Scientist: How does a binder grip a helical surface where charged lysines sit beside a greasy methionine? The target is a CZB domain-containing protein from a Polyangiaceae bacterium, and the binder is a nanobody.

Target sequence: MKVDDAIAAHSKWKQRLKAYVDGSSKEKLSCDVVGKDDQCDLGRWLHSNDAKKLGAKAAELIPAHAEFHRCAADIVRCADHGKKAEAESKLAMGKDFSVVSAKVVTMLSALRAIMP

Starting nanobody: QVQLVESGGGLVQAGGSLTLSCVASGRGFTIDAMGWFRQAPGKEREFVAAIRVRSGSTNYADSVKGRFTISRDDAKNTVYLQMNSLKPEETAVYYCAAEVLEFGRRYPYYQFYWGQGTQVTVSS

Modelled complex:
Amino acid sequence: MKVDDAIAAHSKWKQRLKAYVDGSSKEKLSCDVVGKDDQCDLGRWLHSNDAKKLGAKAAELIPAHAEFHRCAADIVRCADHGKKAEAESKLAMGKDFSVVSAKVVTMLSALRAIMP
Amino acid sequence: QVQLVESGGGLVQAGGSLTLSCVASGRGFTIDAMGWFRQAPGKEREFVAAIRVRSGSTNYADSVKGRFTISRDDAKNTVYLQMNSLKPEETAVYYCAAEVLEFGRRYPYYQFYWGQGTQVTVSS
Repeated sequence: MKVDDAIAAHSKWKQRLKAYVDGSSKEKLSCDVVGKDDQCDLGRWLHSNDAKKLGAKAAELIPAHAEFHRCAADIVRCADHGKKAEAESKLAMGKDFSVVSAKVVTMLSALRAIMP
Repeated sequence: QVQLVESGGGLVQAGGSLTLSCVASGRGFTIDAMGWFRQAPGKEREFVAAIRVRSGSTNYADSVKGRFTISRDDAKNTVYLQMNSLKPEETAVYYCAAEVLEFGRRYPYYQFYWGQGTQVTVSS
């Protein structure tokens, strides 16, 4: 897993979700699939032996990454149930998704500094 | 890249007021939102207030609603935090934050920037 690719993929989610909520996206998102933290490249890597060898920095990312996916799924659920205004509010700076998104990217940047 | 510079921190008595400012500078990006976080000793950094640049929409942490006001000077890429009725537990380092849309090598993405922080101390 390349950390820069993981940072890029997770930094892209806010734009993906904004486009999904406002209806400009052609993507079909499923809250059940989006909510699964073990189906993206980072999620699969975090549970690997390679990640375990990096110690606490990799281990502490696991719950933050899971929370990221839960928050994203909640936004998708709101949008799919016609709650566009609520979904838009959940994307704002300081709301759960933005907070955990910034946390995940920060933790990935710190992890990059210790990876070979 | 974006640089954020805070100012306006200092010592203030409980019940007093203070205005923080943050100037964003740099080239080649669009700022989507600016805001403030704070970190008290031994605690995690917590959200205080944010403003969306295009709409002017604001949001606040429940603990500061009605006492703090975030605003923006359209001409200067500057965000302000007016803090009234300050409490001793609001002693913290206050960080300016910005969400910006940047073009990466393969696709555009949001990037989160932090300032260096400014100390606010509220004495009883």

Colleague: It has to reconcile charge pairing with nonpolar packing. The structures and binding changes here are all predicted, not measured. Numbering runs sequentially along each chain, without an antibody scheme. Replacements are always in the binder, and each variant is compared with the baseline, the best design so far.

Scientist: Do Tyr110 to Ile and Phe112 to Tyr, together in CDR3, push affinity up or down?

Colleague: Up, in the prediction, so both enter the baseline. Tyr110 lies against the target's Lys14, Gln15 and Lys18, hydrogen bonding to the last; isoleucine retains only Lys14. Position 112 keeps target Ala102 but leaves Met93, while binder Leu101 gains target Gln15. Neither replacement can be credited alone.

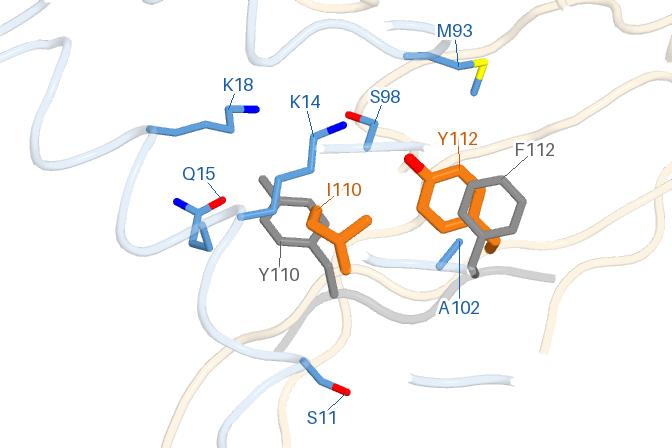
Tyr110 to Ile and Phe112 to Tyr near target Lys14, Lys18 and Ala102, with old side chains gray, new ones orange and target residues blue. The close-ups each come from a single predicted structure, whose polar contacts are dashed; the discussion ignores those that don't recur across predictions.

Scientist: Say whether Arg106 to Gly, in CDR3, raises binding.

Colleague: It is predicted to, and glycine is carried forward. The arginine's initial salt bridge to target Asp5 is already absent from the baseline, and glycine makes no lasting contact either, so contacts don't explain the gain.

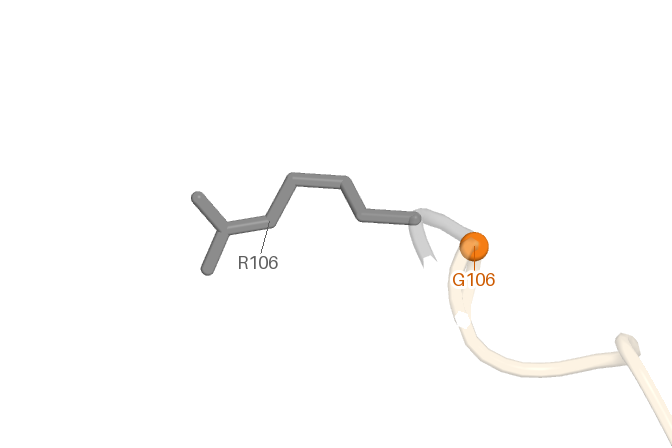
Arg106 to Gly, with no target residue near enough to draw.

Scientist: Is binding lower or higher after Glu99 to Ala, in CDR3?

Colleague: Much lower, as modelled. Glu99 forms a salt bridge with target Lys14 and rests against Met93. With alanine, the binder has no reliable placement, plausibly because both charge and reach are gone.

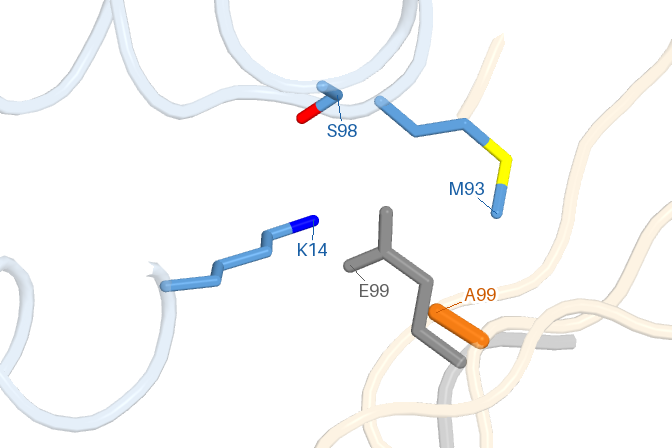
Glu99 to Ala beside target Lys14, Met93 and Ser98.

Scientist: Would you keep or drop a variant combining Glu99 to Pro with Tyr112 to Leu?

Colleague: Drop it; predicted binding suffers badly. Both original residues touch target Met93 in the baseline, and the variant cannot be placed with confidence. Proline removes the charge partner of target Lys14 and restricts the backbone, though leucine may share the blame.

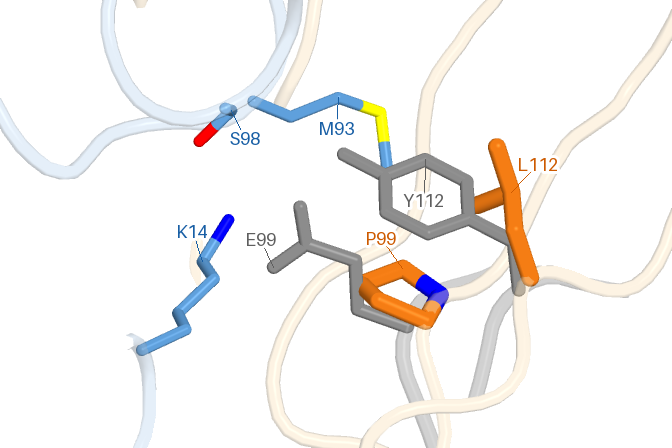
Glu99 to Pro and Tyr112 to Leu, overlaid on the earlier pose near target Lys14 and Met93.

Scientist: What is the expected outcome of Gly104 to Leu, in CDR3?

Colleague: Binding is likely impaired relative to the baseline. Glycine has no persistent contact, and leucine only grazes target Ala8. The added bulk may cost loop freedom while offering little packing.

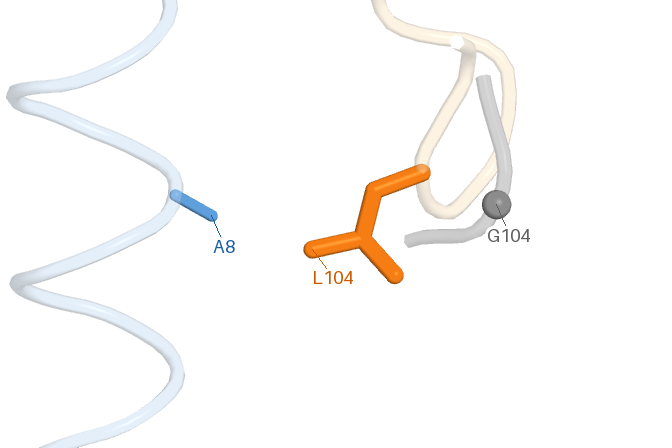
Gly104 to Leu near target Ala8, with the old binder overlaid on the new pose.

Scientist: Could Leu101 to Asn with Tyr107 to Gln, both in CDR3, give the target a stronger partner?

Colleague: No, a far weaker one is predicted. Leu101 meets target Gln15, and Tyr107 covers target Ala8 and Lys12. No convincing complex emerges with the two amides. Losing nonpolar surface could explain that, but their effects aren't separable.

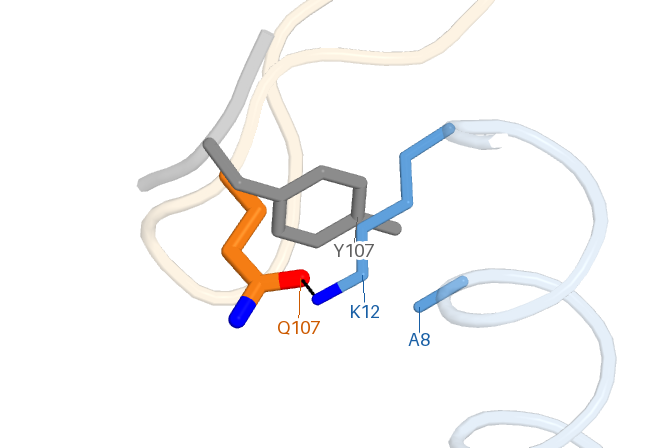
Tyr107 to Gln beside target Ala8 and Lys12.

Scientist: Which way does Tyr112 to Trp move affinity?

Colleague: Down, by the prediction. The larger ring trades contact with target Met93 for Ser98 and Ala102, apparently a poor exchange.

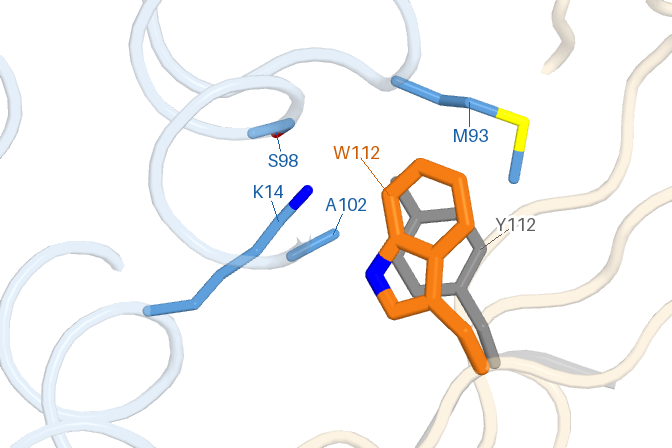
Tyr112 to Trp among target Met93, Ser98 and Ala102.

Scientist: Does Ala33 to Ile in CDR1, with Pro108 to Tyr in CDR3, raise binding?

Colleague: It doesn't; computed binding falls sharply. Ala33 brushes target Met93 and Pro108 sits against target Gln15, whereas the variant has no dependable pose. Either larger side chain might crowd the interface.

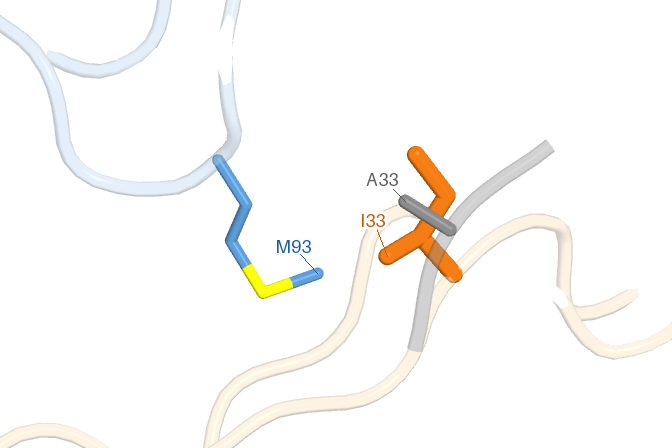
Ala33 to Ile beside target Met93.

Scientist: Is binding lower or higher after Arg52 to Lys, in CDR2?

Colleague: Neither; it is predicted to be essentially the same, so arginine stays. A hydrogen bond to the backbone of target Glu88 gives way to packing against Ala92. Either long, positive side chain seems acceptable.

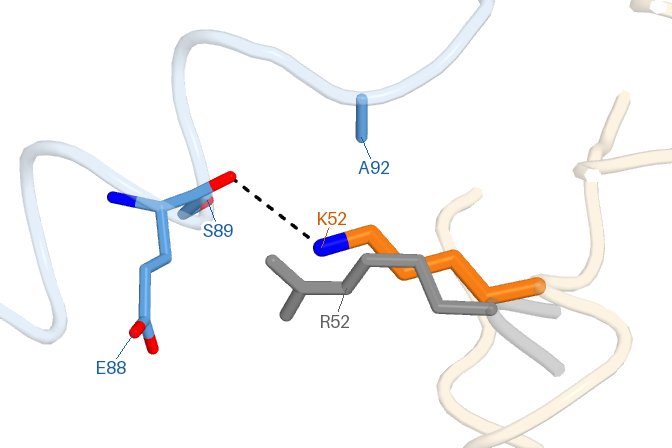
Arg52 to Lys near target Glu88, Ser89 and Ala92.

Scientist: Would you keep or drop Tyr109 to Gly, in CDR3?

Colleague: Keep it; predicted binding improves greatly, making this the baseline. Tyrosine only skims target Ser11, and glycine skims Ser11 and Lys12. The larger changes lie elsewhere: binder Arg105 gains a backbone hydrogen bond with target Lys12, binder Tyr107 shifts from target Lys12 to Gln15, and binder Arg52 reaches target Ala92. Glycine may let the loop settle more favorably against the helix.

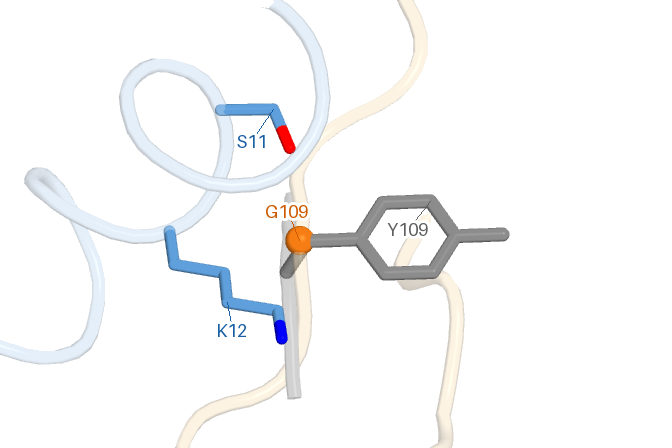
Tyr109 to Gly beside target Ser11 and Lys12.

Scientist: Report the expected outcome of Ala33 to Glu with Gln111 to Phe, in CDR3.

Colleague: Binding is likely much impaired. Glu33 presses more closely on target Met93, and Phe111 meets target Ser11 where glutamine has no stable contact. However, binder Leu101 and Tyr107 leave target Gln15, and the Arg105 hydrogen bond disappears. New packing on target Ala8 and Lys14 apparently fails to compensate.

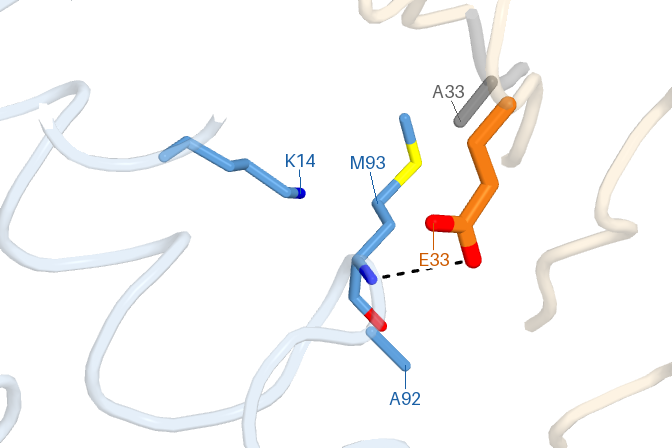
Ala33 to Glu near target Lys14, Ala92 and Met93.

Scientist: On this baseline, does Gly104 to Leu give the target a stronger partner?

Colleague: No, a much weaker one, as modelled. Neither residue holds onto the target. Binder Arg105 swaps its hydrogen bond with target Lys12 for a salt bridge to Asp4, and binder Tyr107 loses target Gln15 and Arg16. That suggests an effect through loop shape.

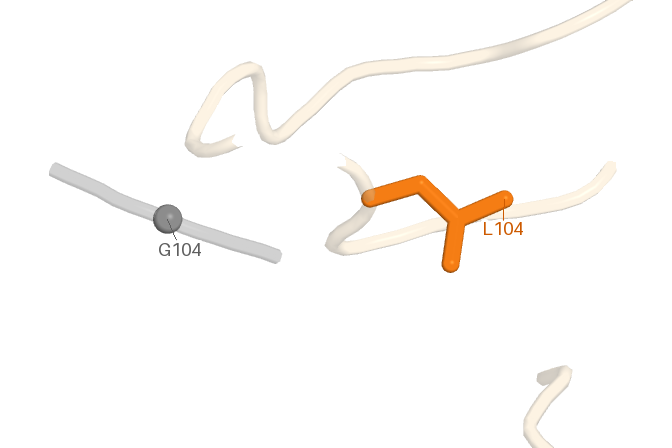
Gly104 to Leu, with the old binder overlaid on the new pose and no target residue close enough to show.

Scientist: Does Pro108 to Val push affinity up or down?

Colleague: Far down, in the prediction. Valine still touches target Gln15, but binder Tyr107 moves from target Gln15 and Arg16 back to Lys12, and binder Arg105 loses its hydrogen bond. Proline's ring probably helps position these neighbors.

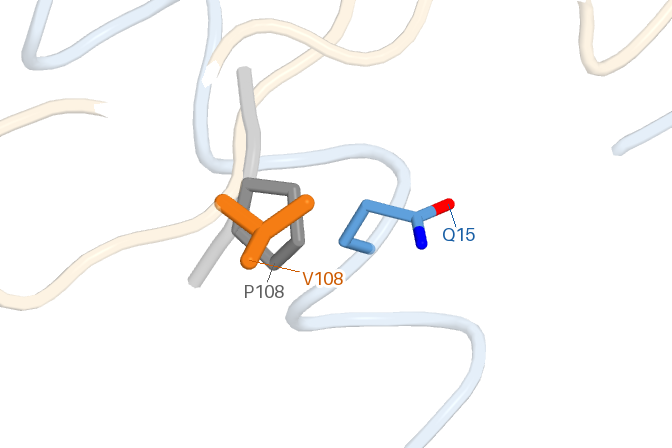
Pro108 to Val beside target Gln15.

Scientist: Say whether Ala33 to Glu alone raises binding.

Colleague: It doesn't; expected binding drops steeply, even without Phe111. Alanine lightly touches target Met93, while glutamate yields no trustworthy pose. A larger, charged group seems ill suited beside that methionine.

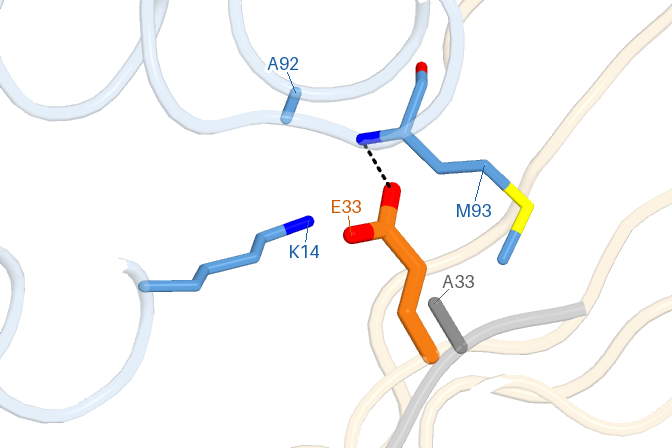
Ala33 to Glu with target Lys14, Ala92 and Met93.

Scientist: Is binding lower or higher after Arg52 to Phe?

Colleague: Much lower, as computed, with no credible bound arrangement. Arginine lies near the like charge of target Lys18, but it also bonds to the Glu88 backbone and contacts Ala92. A rigid ring presumably lacks the flexible, polar reach that arginine and lysine share.

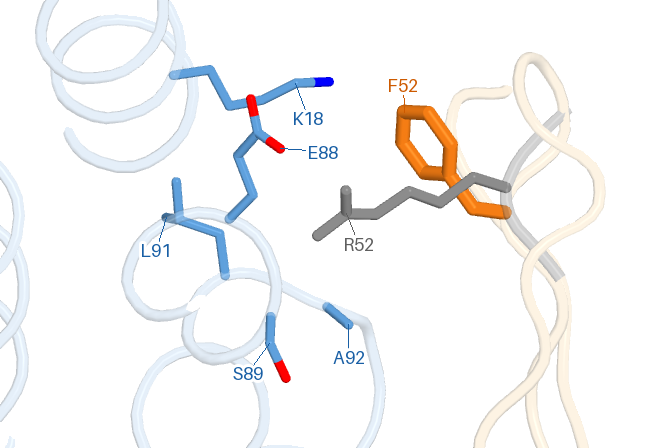
Arg52 to Phe near target Lys18, Glu88 and Ala92.

Scientist: Would you keep or drop Glu99 to Ala on the current baseline?

Colleague: Drop it; predicted binding again suffers severely. Glutamate still pairs with target Lys14 and touches Met93, and alanine leaves the pose uncertain. The rearranged loop apparently cannot cover that loss.

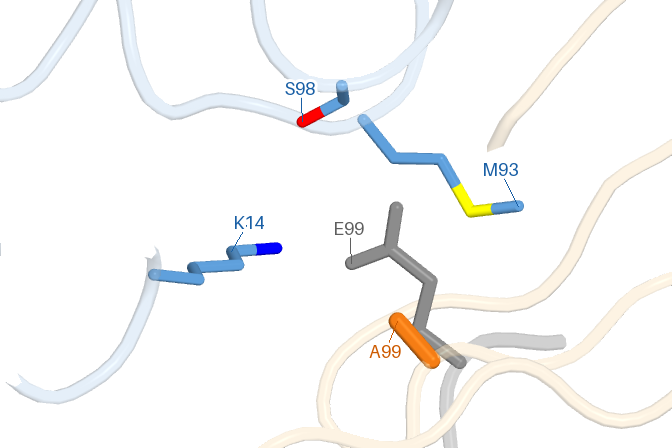
Glu99 to Ala with target Lys14, Met93 and Ser98.

Scientist: Which design is best overall?

Colleague: The one carrying Arg106 to Gly, Tyr109 to Gly, Tyr110 to Ile and Phe112 to Tyr. It is predicted to bind far better than the start, with a confidently modelled interface.

Final sequence: QVQLVESGGGLVQAGGSLTLSCVASGRGFTIDAMGWFRQAPGKEREFVAAIRVRSGSTNYADSVKGRFTISRDDAKNTVYLQMNSLKPEETAVYYCAAEVLEFGRGYPGIQYYWGQGTQVTVSS

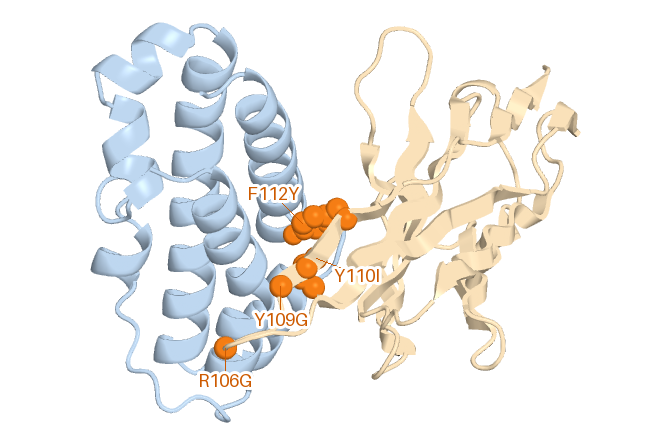
The final complex, with the target pale blue, the binder pale orange and side chains differing from the start as orange spheres.

Scientist: What does this target want from a binder?

Colleague: The predictions favor a largely nonpolar cradle for target Met93, formed by binder Phe37, Phe47, Ala50 and Ala97, with Asn59 bonding to the methionine's backbone and a small Ala33 alongside. The binder's acidic Glu99 and Asp32 pair with target Lys14 and Lys18 respectively, while position 52 suits a long, positive side chain.

In CDR3, they favor Leu101, Tyr107, Pro108 and Ile110 packed around target Gln15. Binder Tyr107 also hydrogen bonds to target Ser25 and Glu27, and binder Tyr112 to target Ser101. Glycines at 104, 106 and 109 are preferred, perhaps for loop shape. The predictions argue against removing Glu99, enlarging Ala33 or Gly104, or placing phenylalanine at 52, valine at 108 or tryptophan at 112.